Q: The target is a nuclear transport factor 2 family protein from Vulcaniibacterium thermophilum: MEADAWSLEQALWTGGVETYERTLAPRALTVVPAERGLLDRAATMDAIRSAPRWSRVEMLERRDMRPRADIIVLAYRAEATREDGDAYRAWCSSVYVRERDGWRLALHQQTPLPKP

The starting design is a 91-residue minibinder: MSKFEKEVEKFVNKNLPKLREQFKKGGKSLNKAWAKFIKALLKLAVKYNASEEEVYEVGKKYYKKITGSDGYLIAFPNLIHLYEEEREKNK

Predicted starting complex, target first:
């Protein structure tokens, strides 16, 4: 059974190296809000190998659209927490492309929000 | 080397074997090491009134020393907000 893009997106917030390996497209890009914040696939994988993962995420105000049958664009507000009480809010966008074995993440970008 | 960076280096060198082991183990062990490193980094940044750019650069340098990774930015997507939060604690 093939996972849809929203399920894949949720799994990436809490998942580690195995989740990213399965989900990233070959030329995936990650954009983070910092100087030199454009990461290619290898840099993203390297970062995830050493990253603390979120214990929970809510994806709110979700919108999606398919400009073509094999491309889906997601937009949403993420509200993520870790067990230590750390909390993070961001507007997010992702682009998934259809591959023979399912959807793969081609682009993910986060725009941090201040605390409420 | 700024006083801020010298103190970060001192903290990291003192804790390096344990931090490396915790990051290598992953999971909850990694989360503990990350929290310990970030808490120390931001407390020192407030103490020495470091700029946001310096917090990014010093943090990136010592994150790489601990983990071998250049991916500091993806691991700390909310760093500036965390720095502001730490400043508020010290008012």
């Amino acid at each position: 059974m093939e996972a849809d893009a929203w399920s894949l997106e949720q799994a990436l917030w809490t998942g580690g190296v195995e989740t990213y390996e399965r989900t990233l497209a070959p030329r995936a890009l990650t954009v983070v809000p910092a100087e030199r914040g454009l990461l290619d696939r290898a840099a993203t994988m390297d970062a995830i190998r050493s990253a603390p993962r979120w214990s929970r995420v809510e994806m709110l105000e979700r919108r999606d659209m398919r400009p073509r049958a094999d491309i889906i664009v997601l937009a949403y507000r993420a509200e993520a927490t870790r067990e230590d009480g750390d909390a993070y809010r961001a507007w997010c966008s992702s682009v998934y492309v259809r591959e023979r074995d399912g959807w793969r993440l081609a682009l993910h970008q986060q725009t941090p929000l201040p605390k409420p | 080397m700024s006083k801020f960076e010298k103190e970060v280096e001192k903290f990291v060198n003192k804790n390096l074997p344990k931090l490396r082991e915790q990051f290598k183990k992953g999971g909850k062990s990694l989360n503990k090491a990350w929290a310990k490193f970030i808490k120390a980094l931001l407390k020192l940044a407030v103490k020495y009134n470091a700029s946001e750019e310096e917090v990014y650069e010093v943090g990136k340098k010592y994150y790489k020393k601990i983990t071998g990774s250049d991916g500091y930015l993806i691991a700390f997507p909310n760093l500036i907000h965390l720095y502001e939060e730490e400043r508020e604690k010290n008012k």

How does it sit?

A: Binder L30, N31, W34, Y63 and T67 gather around target S50 to P52. The binder's fourth helix runs from I74, against target V32, L39 and A47, past target Y88 to a salt bridge between binder E85 and target K115. All complexes here are modeled, and all outcomes are predicted, not measured. Each trial changes the best binder so far, called the reference.

Q: What about S69K+E85Q? Loop residue S69 hydrogen-bonds to target D46, and E85 makes that salt bridge.

A: The pair is predicted to impair binding, and no reliable pose emerges. Losing either polar link could be responsible.

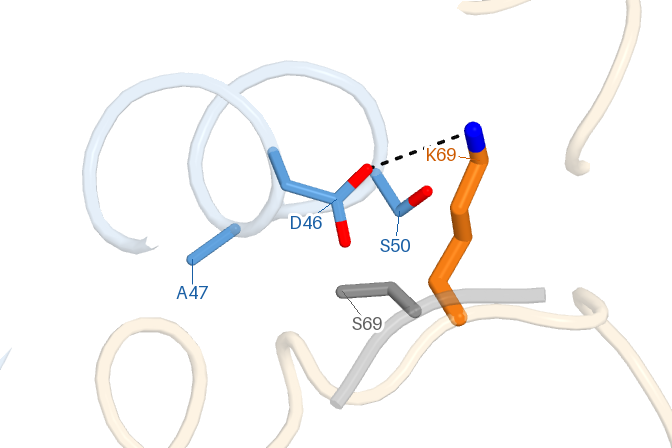
S69K near target D46, A47 and S50, with the old side chain gray, the new one orange and target residues blue. Throughout, dashed lines are the polar contacts of just the one model drawn; the text goes by what most predictions agree on, which may be fewer bonds.

Q: And P77L, where the fourth helix rests on target Y88?

A: It is far superior by the score and becomes the reference. Leucine keeps that contact and adds target V32 and P33. It probably fills a hydrophobic patch, and removing proline may steady the helix.

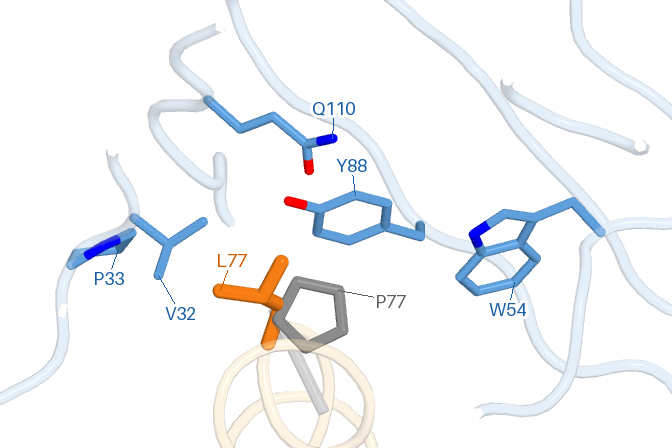
P77L beside target V32, P33 and Y88.

Q: Binder I74 now lies against target L39, A47 and A51. What does I74T do?

A: Predicted binding is greatly impaired. Threonine only grazes target V32, A47 and A51, and seems too small and polar for this surface.

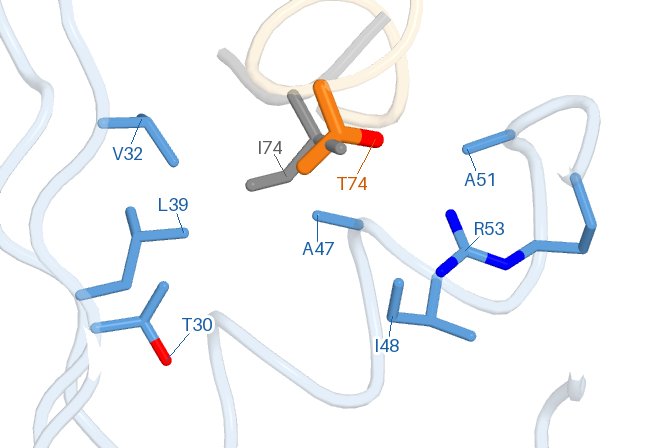
I74T among target V32, L39, A47 and A51.

Q: Binder loop residue Y72 just brushes target R36. How does Y72D fare?

A: It is far inferior by the score. Aspartate sits near target E35, suggesting repulsion, and binder L77 loses contact with target Y88.

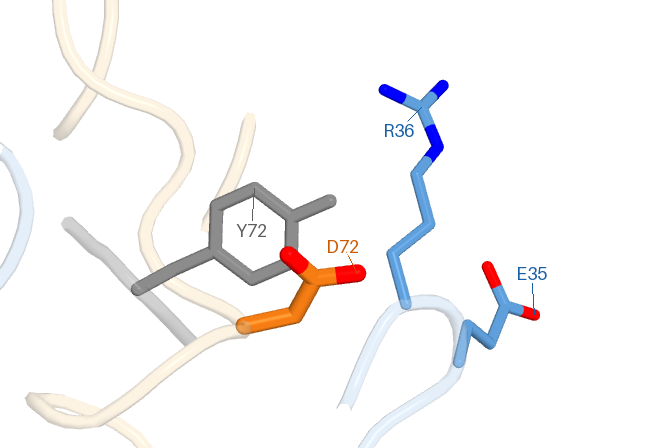
Y72D near target E35 and R36.

Q: And Y72K, replacing the same tyrosine?

A: That is also far inferior. Lysine approaches target R36, which loses its salt bridge with binder D70. With both charges nearby on the target, either charge here may meet repulsion.

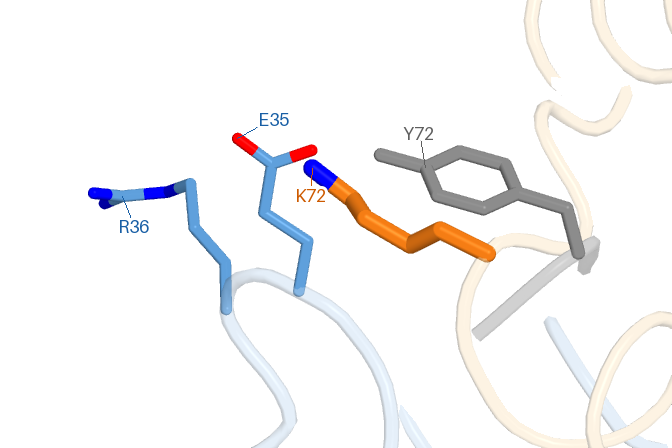
Y72K near target E35 and R36.

Q: What about L30N+G71R? L30, in the second helix, covers target S50 to P52, while loop residue G71 skims target A47 and S50.

A: Together they are predicted to impair binding severely, leaving no dependable pose. Lost hydrophobic packing or crowding by arginine could explain it.

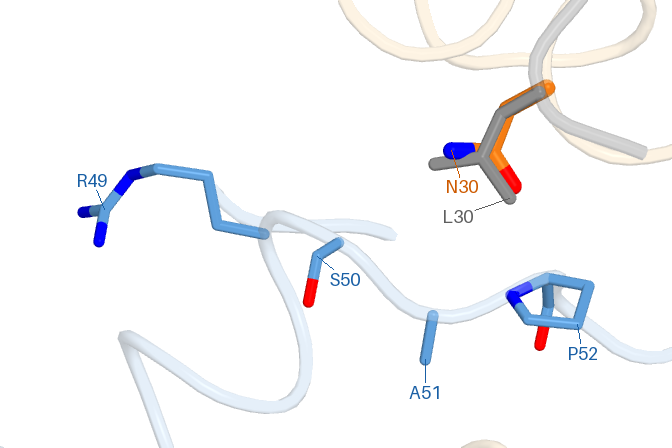
L30N beside target S50, A51 and P52.

Q: Binder H81, in the fourth helix, leans on target K115. Does H81L matter?

A: The score is about level, so the reference stays. Leucine contacts target P114 instead, perhaps an even trade.

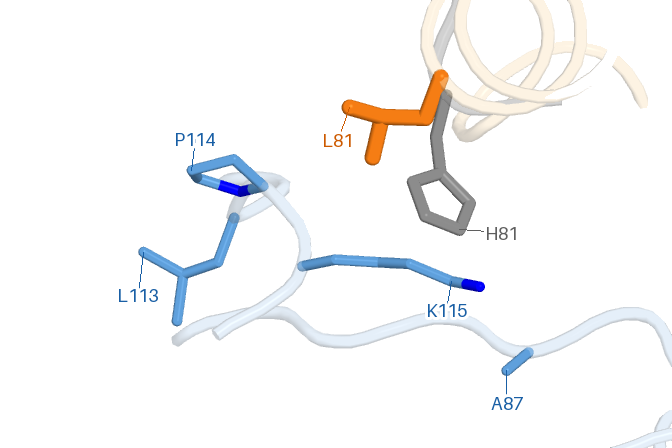
H81L near target P114 and K115.

Q: Take S69A+N78D. S69 now hydrogen-bonds to target S50, while N78 bonds to target A87's backbone and touches target Y88.

A: The combination is inferior by the score. Alanine cannot make serine's side-chain bond, and aspartate, though still against target Y88, brings negative charge near target D86. Either could contribute.

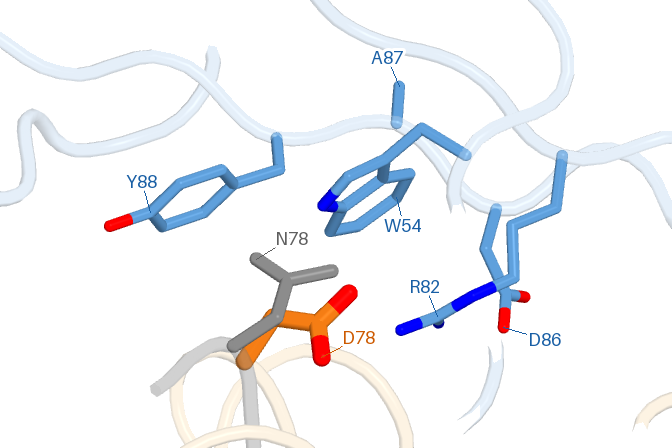
N78D beside target D86, A87 and Y88.

Q: Binder N31 touches target P52 and hydrogen-bonds to target R53's backbone. What follows from N31D?

A: Predicted binding is essentially unchanged, and the change is not kept. Aspartate only brushes both residues, so those contacts may contribute little.

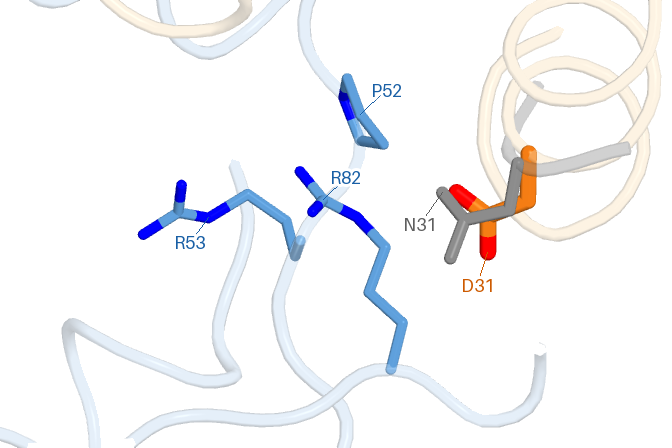
N31D near target P52 and R53.

Q: And E85L, now that the glutamate hardly reaches target K115?

A: It roughly ties with the reference, which stays. Leucine makes equally faint contact, consistent with a peripheral position.

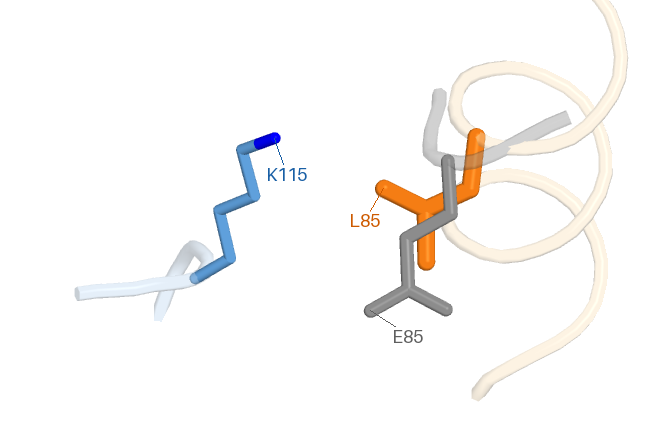
E85L near target K115.

Q: What does I74G do, where isoleucine meets target L39, A47 and A51?

A: It is predicted to impair binding greatly. Glycine holds no stable contact, and the binder shifts. As with threonine, missing hydrophobic bulk is the likely cause.

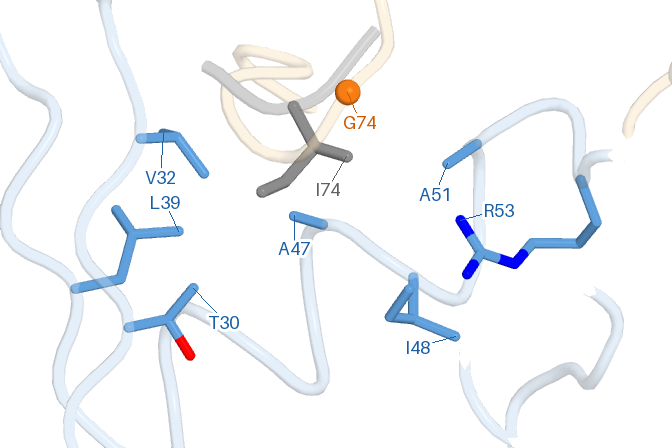
I74G among target L39, A47 and A51.

Q: How about W34I+N78M? Binder W34 rests on target P52, and N78 engages target A87 and Y88.

A: The pair is far inferior by the score, with no trustworthy pose. The aromatic ring, the asparagine's hydrogen bond or both may be needed.

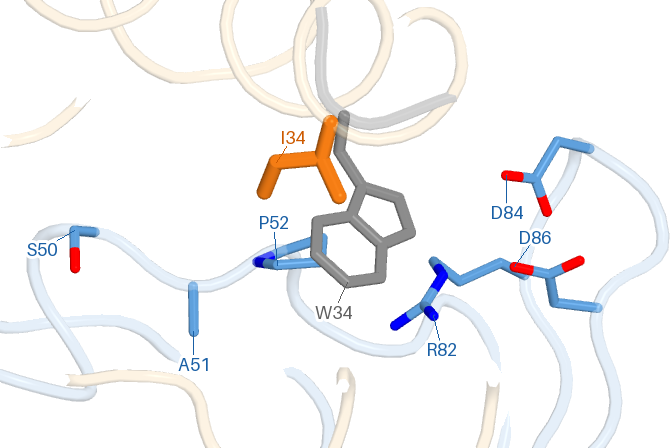
W34I, laid onto the earlier design's pose, near target S50, A51 and P52.

Q: Binder loop residue L73 contacts target R36 and L39. What happens with L73M?

A: It is predicted to improve binding and joins P77L in the reference. Methionine keeps both contacts and adds target A34, perhaps because its flexible chain follows the target loop better. Binder S69 switches back to target D46, while binder D70 loses its salt bridge.

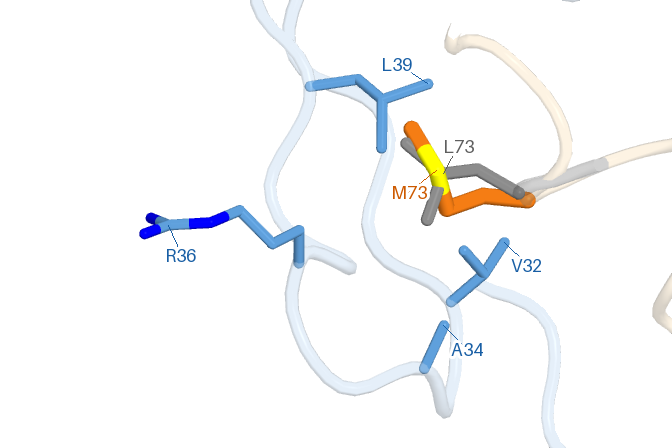
L73M beside target A34, R36 and L39.

Q: And A75M, where the fourth helix meets target A51?

A: By the score it is far inferior. Methionine touches target A51 and P52, but binder I74 loses contact with target I48. The extra bulk may disturb its neighbor's fit.

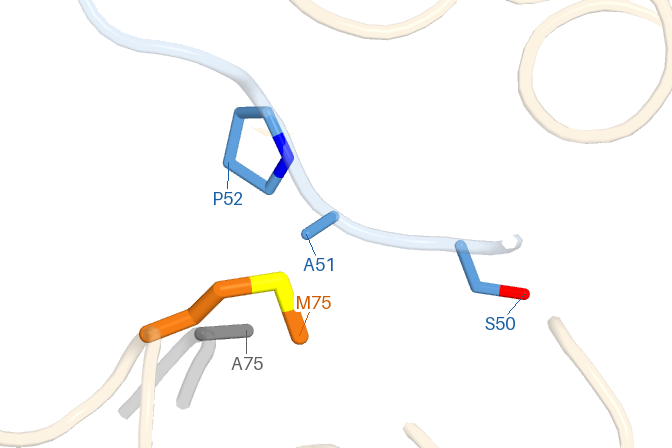
A75M near target A51 and P52.

Q: What about N31D+L77G? N31 meets target P52 and R53, and L77 covers target V32, P33 and Y88.

A: Predicted binding is sharply impaired. Aspartate retains asparagine's contacts, but glycine merely skims target P33 and Y88. Since N31D alone is about neutral in an earlier trial, losing leucine is the likelier cause.

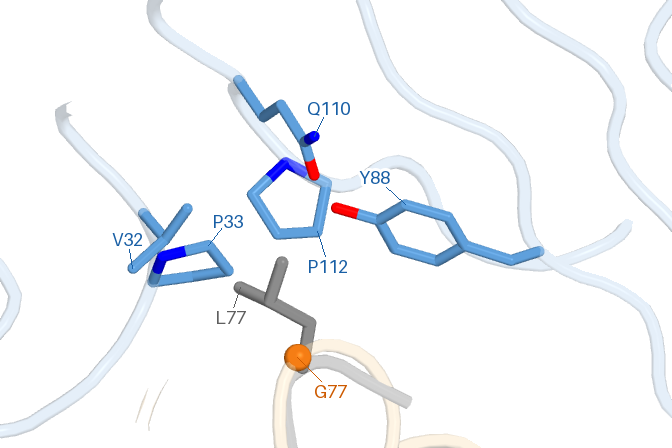
L77G beside target V32, P33 and Y88.

Q: Consider H81Y+L82N. Binder H81 lies against target K115, and binder L82 against target D86.

A: This pair is superior by the score, and both changes enter the reference. Tyrosine spreads along target P112 to K115, while asparagine hydrogen-bonds to target D86 and K115. Broader packing and a better polar match may both help, though neither is tested alone.

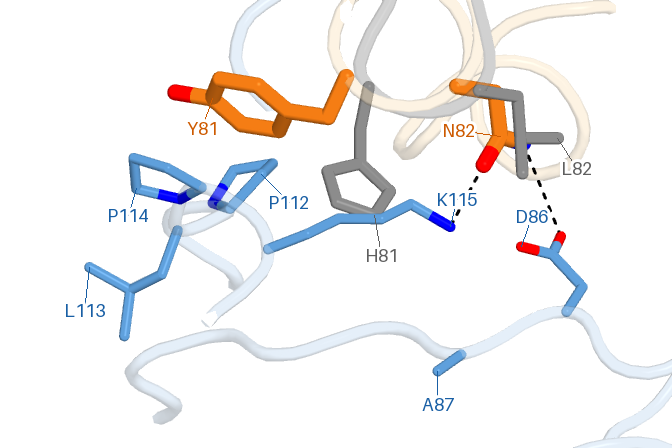
H81Y+L82N near target D86 and P112 to K115.

Q: How does A75L fare, with alanine still against target A51?

A: It is far inferior by the score. Leucine finds no lasting contact, and binder I74 loses target A47 and I48. Like methionine, it seems too large here.

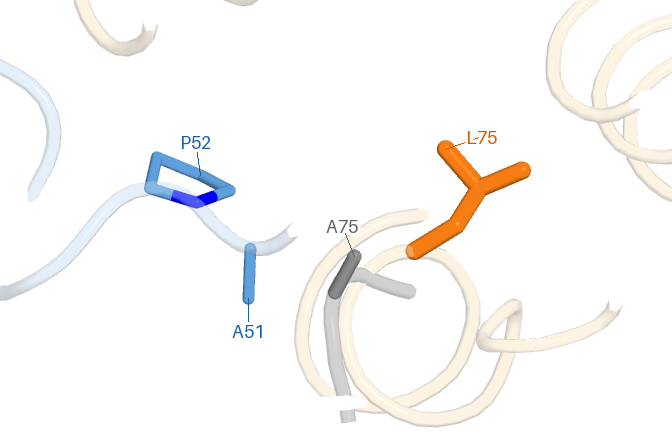
A75L near target A51 and P52.

Q: Which design is best overall?

A: The one carrying L73M+P77L+H81Y+L82N, far superior to the start by the score and with a confidently predicted interface: MSKFEKEVEKFVNKNLPKLREQFKKGGKSLNKAWAKFIKALLKLAVKYNASEEEVYEVGKKYYKKITGSDGYMIAFLNLIYNYEEEREKNK

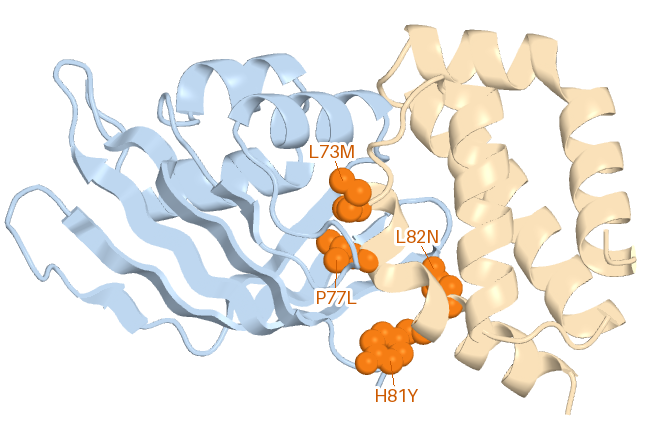
The whole final complex, with the target pale blue, the binder pale orange and side chains that differ from the start as orange spheres.

Q: What does this target want from a binder?

A: The predictions favor a hydrophobic center: binder M73 against target A34, R36 and L39, binder I74 against target A47 and I48, and binder L77 across target V32, P33 and Y88, with a small alanine at binder position 75. Binder L30 and W34 cover target P52, binder Y81 lays an aromatic ring along the target's tail, and binder N78 and N82 offer neutral hydrogen-bonding groups near target D86, although support for these comes from paired changes.

The predictions argue against shrinking binder positions 74 or 77, enlarging 75, or placing either charge at 72.